Designing a minibinder against a Marinobacter response regulator

A phenylalanine flanked by glutamates sits on one helix of the target, a two-component system response regulator from Marinobacter. The site around it is rich in acidic side chains, with scattered arginines and hydrophobic patches.

Target sequence: MDNIQATTPLVLIAEDDPDDRMLIREAFEERCPNCRLRFVQDGEELMAFIGESLSDAQNLSPSVLPDMVLLDLNMPLKDGRESLIELRNIALFEQVPTVVMTTSESDEDKQFCLANGADDYLVKPSSYTKLLDAVESLQPYFLKNTGNH

Starting binder, 92 residues with three helices: SEELLRLQRSYVMYLENKIEELEFSAKQALEDYERVLENPTEENRQRFRERFKQFVETFKELLKELAEGGTPENRRERRREARERYDEKRRQ

Here is the predicted structure of the unmutated complex.
């Protein structure tokens, strides 16, 4: 038995569509009921959450760094492409897996994201059953005792 | 039983996640309000109104969940609805 309860996984999810946020939450609850999920609605909120994490660590306050960032590309104000670049410039987050999950099937978007430090690029699946499979496939990124794949 | 305990823990974690989202949403709304006080443009006022509305809606959802409880029946119904909504959304 590993000690997953002592280190509850935290997944930070940037997604502007309220329906997709709810659906992704339900899929994670089915496949990772012990995961904590934190949602932000755009790149500005994402950077605000990250800023709080950095400030907490700097001030010796309790801070909770995510074990993975799941990032949509098409968000208002500050989109996922800008957000990915900014994440790459933050040393504390270099070790945090960042996975893009988006409706874009563009090879240009995929190549841009991988070139700019995304650890994976997933197209939002065509069915809920496939969304569940995608969530399972992400476990190596955020489950430390099973993430050596 | 052990399964009932797992369902109860899952529900508590769901509530904890919702509470944390509500707290974050309130903080964002307060920061936007501070922006209005420093620079009272219509754009800043509109941004604050939208974030405050989002906070109120999230708070109402949490209150409804607490009042109705997290019965296994309610959780199963939400999962059925999620499957149907996702599949329908992808058909469009």
């Amino acid at each position: 038995m590993d000690n997953i309860q002592a280190t509850t996984p935290l997944v930070l999810i940037a997604e502007d569509d309220p329906d997709d946020r709810m659906l992704i939450r339900e899929a994670f609850e089915e496949r990772c009921p012990n995961c904590r999920l934190r949602f932000v609605q755009d790149g500005e909120e994402l950077m605000a959450f990250i800023g709080e994490s950095l400030s907490d660590a700097q001030n010796l306050s309790p801070s909770v760094l995510p074990d993975m960032v799941l990032l949509d590309l098409n968000m208002p104000l500050k989109d996922g492409r800008e957000s990915l670049i900014e994440l790459r410039n933050i040393a504390l987050f270099e070790q945090v897996p960042t996975v893009v999950m988006t409706t874009s099937e563009s090879d240009e978007d995929k190549q841009f994201c991988l070139a700019n430090g995304a650890d994976d690029y997933l197209v939002k699946p065509s069915s809920y059953t496939k969304l569940l499979d995608a969530v399972e496939s992400l476990q190596p990124y955020f489950l430390k005792n099973t993430g050596n794949h | 039983s052990e399964e009932l305990l797992r369902l109860q823990r899952s529900y508590v974690m769901y509530l904890e996640n919702k509470i944390e989202e509500l707290e974050f949403s309130a903080k964002q709304a307060l920061e936007d309000y501070e922006r209005v006080l420093e620079n009272p443009t219509e754009e800043n006022r509109q941004r604050f109104r939208e974030r405050f509305k989002q906070f109120v809606e999230t708070f109402k959802e949490l209150l409804k969940e607490l009042a109705e409880g997290g019965t296994p029946e309610n959780r199963r119904e939400r999962r059925r609805e999620a499957r149907e909504r996702y599949d329908e959304k992808r058909r469009q």

All structures and changes in binding described here came from computation, not from measurement. Each design was compared with the running best, initially the starting binder.

In the variant with histidine in place of Arg79, on the binder's third helix, the predicted interaction with the target was preserved. Arginine had rested against the target's Glu30, whereas histidine lay against Glu26. A full positive charge seemed dispensable here, and the mutation was not kept.

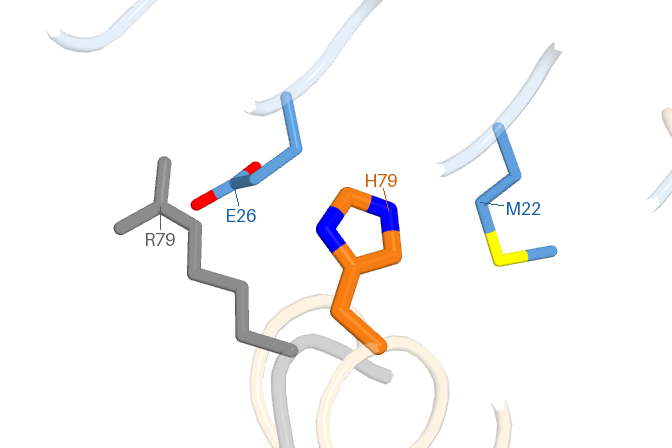
Histidine (orange) in place of Arg79 (gray), near target Met22 and Glu26 (blue), with the old binder laid onto the new pose. Only one of the repeated predictions is pictured each time, with dashes for its possible hydrogen bonds; only those that persist from model to model count as bonds in the text.

Leucine in place of Arg51, on the second helix, likely made a poorer binder than the running best. Arginine had formed salt bridges with the target's Asp42 and Glu45, which leucine cannot do. The variant could not be placed reliably on the target, so the lost charge pairing was only a plausible cause. Arginine stayed.

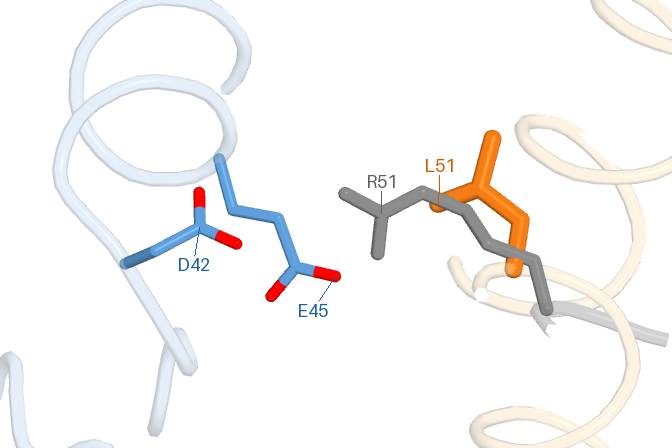
Leucine in place of Arg51, laid onto the earlier design's pose near target Asp42 and Glu45.

Glutamate in place of Phe24, on the first helix, was expected to weaken binding greatly. The ring had nestled among the target's Glu45, Ala48, Phe49 and Glu52. No trustworthy arrangement emerged for the variant, but it presumably lost nonpolar packing while bringing a negative charge between glutamates. The mutation was discarded.

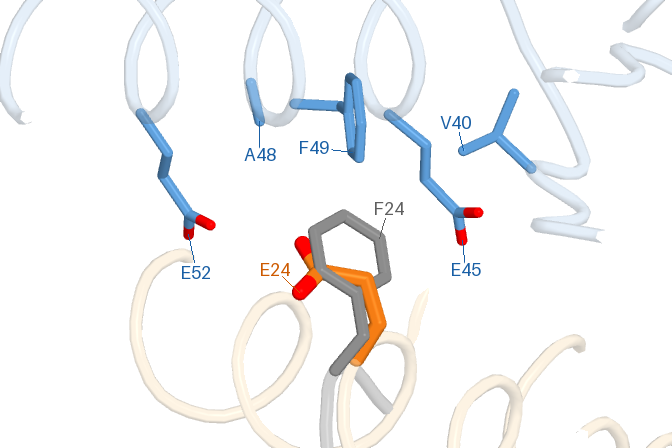
Glutamate in place of Phe24, with target Val40, Glu45, Ala48, Phe49 and Glu52.

It seemed that methionine in place of Arg79 left predicted affinity where it was. Contact shifted from the target's Glu30 to Met22 and Glu26. Like histidine, methionine suggested a tolerant position where alternative packing could serve, and it too was set aside.

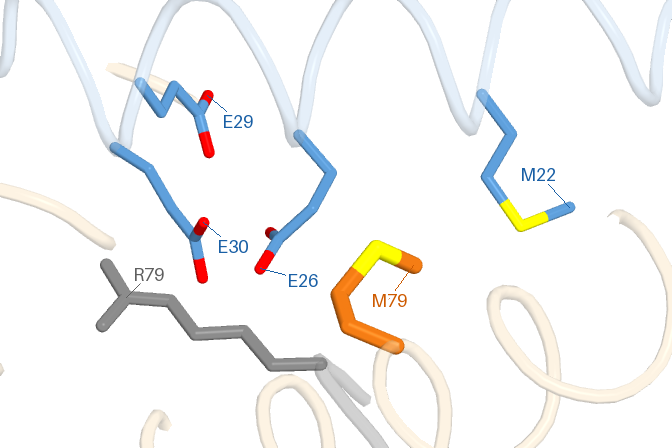
Methionine in place of Arg79, with target Met22, Glu26, Glu29 and Glu30.

With glutamine in place of Arg90, near the end of the third helix, modelled binding was maintained. Glutamine still touched the target's Ser126 but gave up the salt bridge to Asp20, which apparently contributed little. The running best was unchanged.

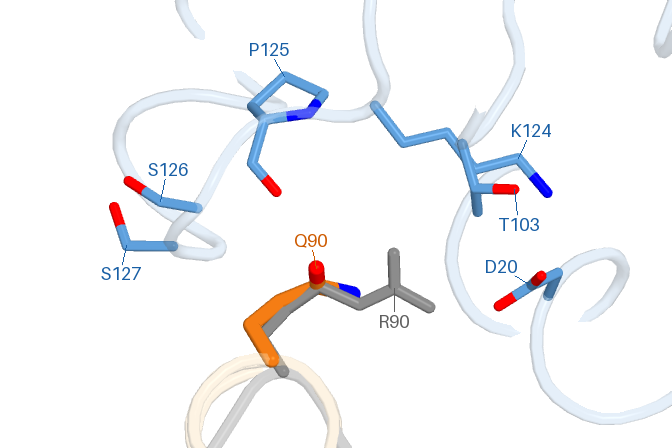
Glutamine in place of Arg90, with target Asp20, Lys124 and Ser126 among the neighbors.

With glutamine in place of Met13, on the first helix, the target was predicted to be bound as well as by the running best. Methionine had touched the target's Asn34, while glutamine leaned on Arg36. Elsewhere, binder Gln54 gained a backbone hydrogen bond with target Gln41, and binder Arg78 reached Glu26. These shifts brought no net benefit, and methionine stayed.

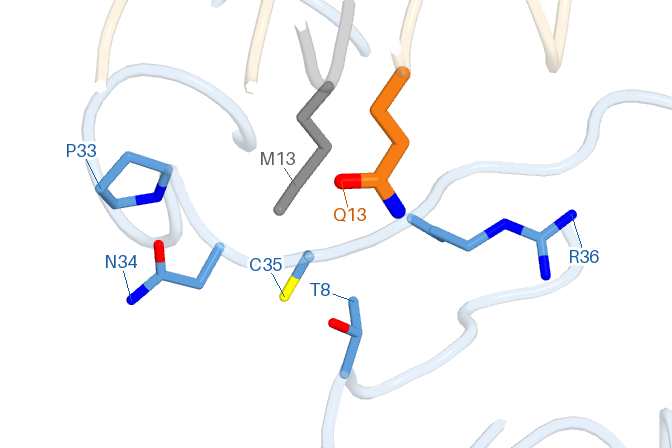
Glutamine in place of Met13, with target Asn34, Cys35 and Arg36.

In the variant with tyrosine in place of Glu50, on the second helix, the computed interaction was strengthened. Glutamate had made no lasting contact, whereas tyrosine lay against Leu77 in a target loop. Covering a leucine probably helped, as may have removing a negative charge near the target's Asp42. This design became the running best.

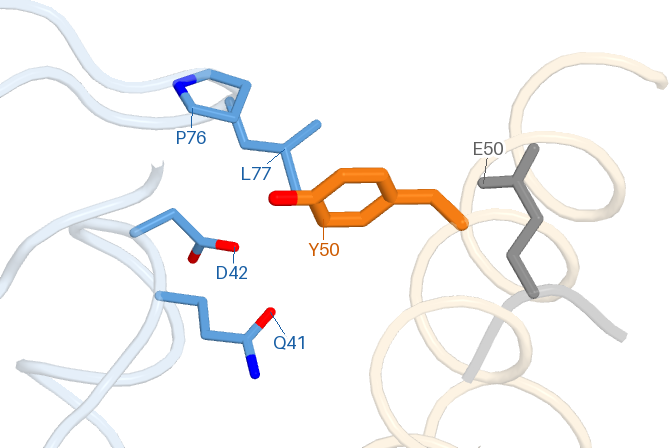
Tyrosine in place of Glu50, with target Gln41, Asp42, Pro76 and Leu77.

Arginine in place of Phe24 likely gave a poorer binder than the running best. The ring had contacted the target's Arg38, Glu45, Ala48, Phe49 and Glu52, but arginine kept only Arg38, a residue of like charge. Binder Lys27 also lost its salt bridge to Glu52, and new contacts from binder Tyr50 to Gln41 and Asp42 did not compensate. Since both charges had fared badly, the patch appeared to need nonpolar bulk. Phenylalanine stayed.

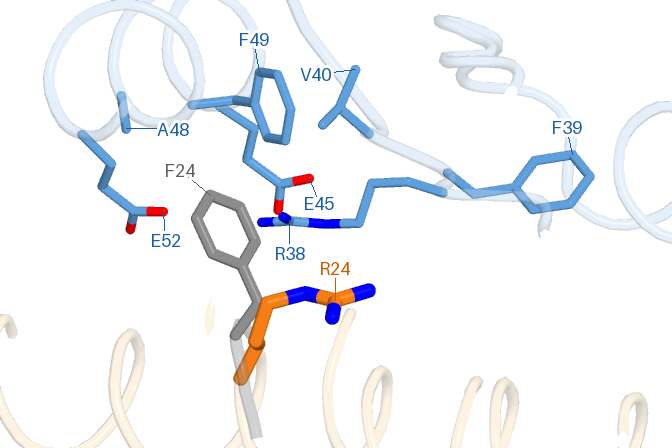
Arginine in place of Phe24, with target Arg38, Glu45, Ala48, Phe49 and Glu52.

Alanine in place of Tyr14, together with isoleucine in place of Glu57, was expected to improve binding. On the first helix, tyrosine had covered the target's Arg25 and Glu29, while alanine only grazed Glu29. On the second, isoleucine met the target's Pro18, a natural nonpolar partner, where glutamate had had none. Binder Asn17 gained hydrogen bonds to the backbone of target Cys35 and Leu37, and binder Glu20 paired with Arg38, which Phe24 no longer touched. Neither mutation could be credited alone, and both entered the running best.

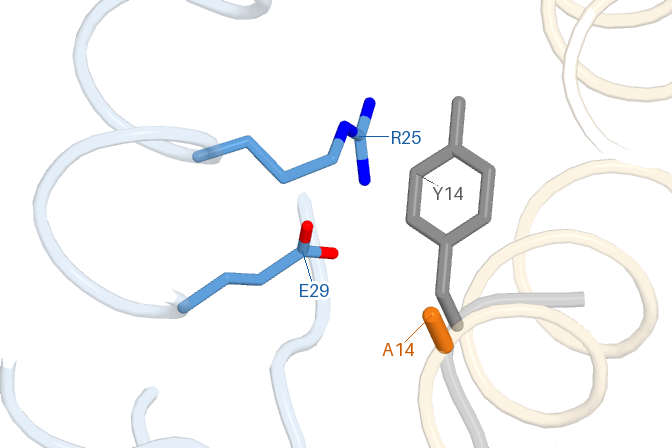
Alanine in place of Tyr14, with target Arg25 and Glu29.

Methionine in place of Glu61, on the second helix, appeared to leave predicted affinity unchanged. A salt bridge with the target's Arg25 dwindled to a glancing contact, but binder Lys18 gained one with Glu29, perhaps offsetting the loss. The mutation was not adopted.

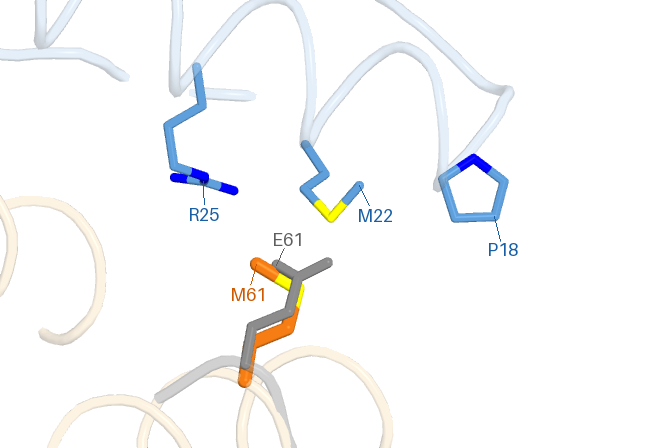
Methionine in place of Glu61, with target Pro18, Met22 and Arg25.

With glycine in place of Ala82, on the third helix, modelled binding was reduced. Alanine had fitted against the target's Glu26 and Tyr128, whereas glycine merely brushed Leu23. Binder Arg83 gained a salt bridge to Glu30 but lost its hydrogen bond to Thr129, and binder Gln54 lost its bond to Arg21. The methyl group probably both filled space and steadied the helix, so alanine was retained.

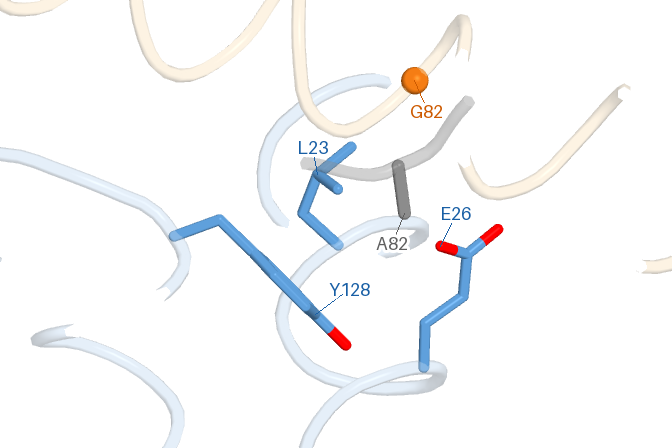
Glycine in place of Ala82, with target Leu23, Glu26 and Tyr128.

Given glutamate in place of Gln54, on the second helix, the design was predicted to hold the target as well as the running best did. A hydrogen bond to the target's Arg21 became a salt bridge, and contact with Gln41 persisted. Other hydrogen bonds came and went, including the loss of that between binder Asn17 and target Cys35. Either polar side chain seemed adequate, and glutamine stayed.

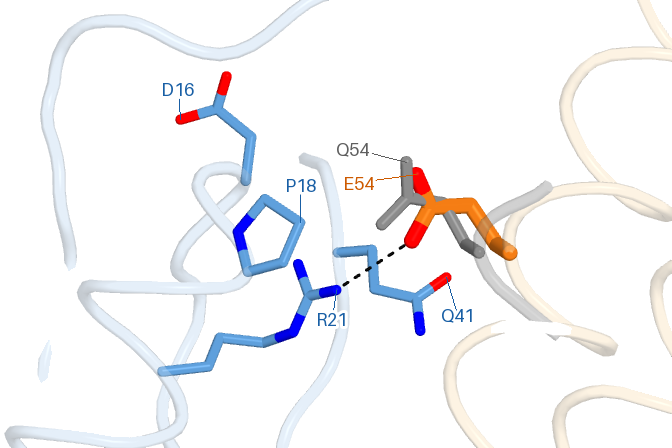
Glutamate in place of Gln54, with target Asp16, Pro18, Arg21 and Gln41.

In the variant with lysine in place of Arg51, the predicted interaction was strengthened. Arginine had by then paired with the target's Asp42, Glu44 and Glu45, and lysine kept Asp42 and Glu45. Binder Glu20 lost its salt bridges to Arg36 and Arg38, and binder Phe24 drew away from Ala48, so the contacts did not explain the gain. Set beside leucine, however, lysine supported a need for positive charge here. It joined the running best.

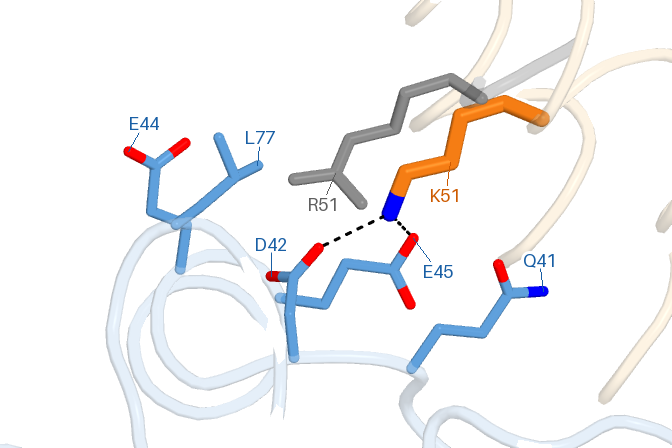
Lysine in place of Arg51, with target Asp42, Glu44 and Glu45.

Proline in place of Gly70, in the loop before the third helix, likely made a better binder than the running best. Neither residue made sustained contact with the target, although binder Lys51 settled against Glu45. Proline restricts the backbone and may have stiffened the loop, but the contacts could not establish this. The mutation was carried forward.

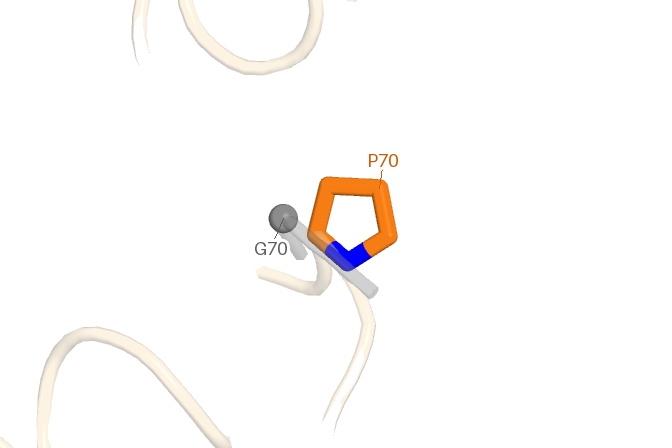
Proline in place of Gly70, with no target residue close enough to be drawn.

Phenylalanine in place of Met13 was expected to weaken binding. It kept methionine's contacts with the target's Asn34, Cys35 and Arg36 and added Thr8. However, binder Asn17, a helical turn away, lost its hold on Leu37 and Arg38, while binder Tyr50 gained a bond to the Gln41 backbone. Because flexible glutamine had been tolerated, the rigid ring may have nudged the helix off the target's strand. It was dropped.

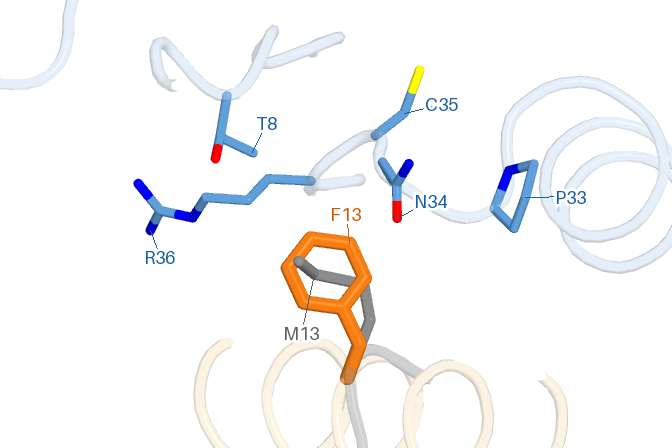
Phenylalanine in place of Met13, with target Thr8, Asn34, Cys35 and Arg36.

It seemed that methionine in place of Gln28, on the first helix, left computed affinity where it was. It touched the target's Glu45, as glutamine had, and also reached Ala48. This extra nonpolar contact was apparently too marginal to matter, and glutamine remained.

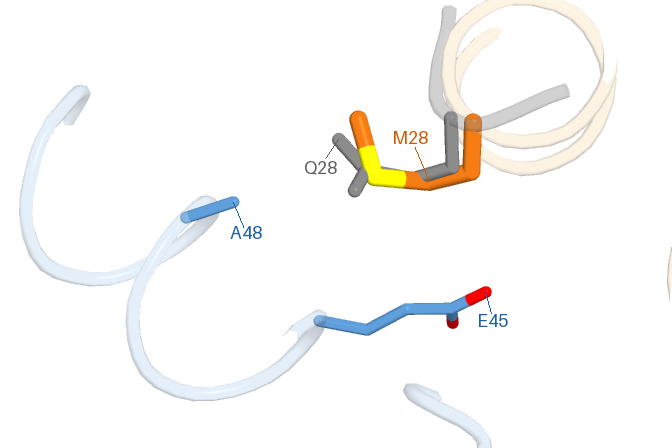
Methionine in place of Gln28, with target Glu45 and Ala48.

With glycine in place of Arg91, the binder's penultimate residue, predicted binding was maintained. Arginine had had no regular partner, and glycine only skimmed the target's Ser126, so little seemed to be at stake. The mutation was not kept.

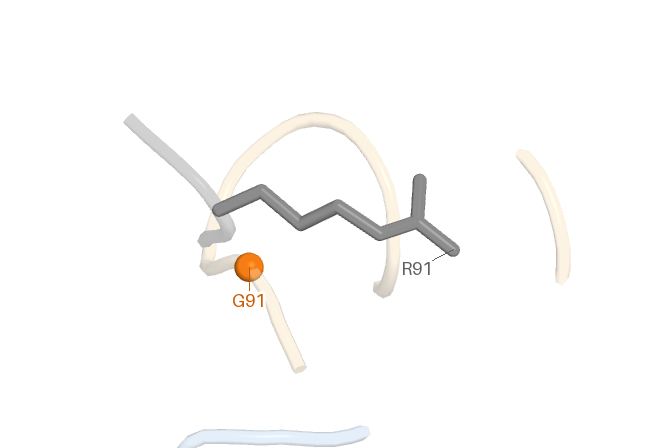
Glycine in place of Arg91, with no target residue close enough to be drawn.

With alanine in place of Asn17 and lysine in place of Arg78, the target was predicted to be bound worse than by the running best. On the first helix, asparagine had hydrogen-bonded to the target's Arg38 and to the backbone of Cys35 and Leu37, whereas alanine scarcely reached Leu37. On the third, lysine kept arginine's salt bridge to Glu26 but not that to Glu29. Binder Phe24 also slipped from target Val40. Either mutation could have been responsible, and both were discarded.

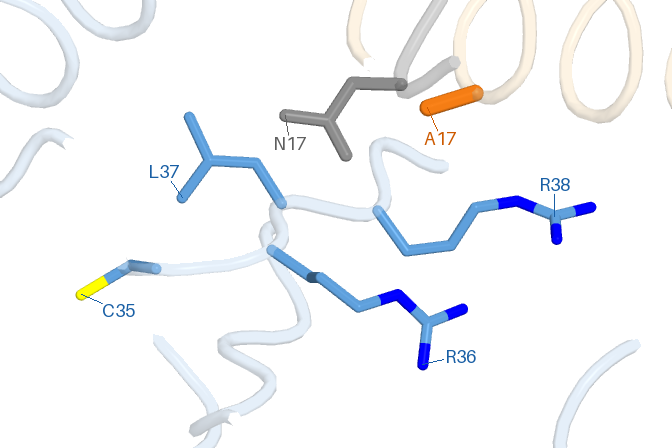
Alanine in place of Asn17, with target Cys35, Arg36, Leu37 and Arg38.

The best design overall therefore carried Ala14, Tyr50, Lys51, Ile57 and Pro70. It was predicted to bind far better than the starting binder, with a confidently modelled interface, although Tyr50 no longer showed a steady contact there.

Final binder: SEELLRLQRSYVMALENKIEELEFSAKQALEDYERVLENPTEENRQRFRYKFKQFVITFKELLKELAEGPTPENRRERRREARERYDEKRRQ

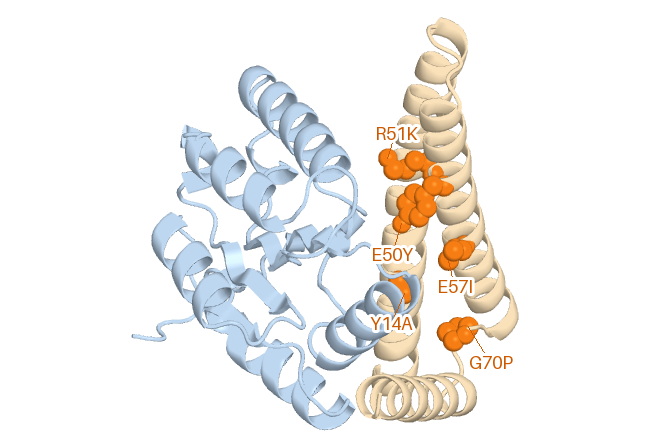
The final complex, with the target pale blue, the binder pale orange and side chains that differ from the start as orange spheres.

For this target, the predictions favored an aromatic ring at binder position 24 against the target's Phe49, a positive charge at 51 facing Asp42 and Glu45, with lysine preferred, and alanine over glycine at 82 beside Tyr128. They also favored tyrosine at 50 and proline at 70. Alanine at 14 with isoleucine at 57, and asparagine at 17 with arginine at 78, were supported only as pairs. Binder Tyr86, lying among the target's Leu23, Pro125, Tyr128 and Leu131, and binder Arg85 and Lys89, paired with its aspartates, were part of the modelled interface but were never varied. Positions 28, 54, 61, 79, 90 and 91 tolerated the substitutions tried. The changes to avoid, by prediction, were either charge at 24, leucine at 51, glycine at 82 and a bulky ring at 13.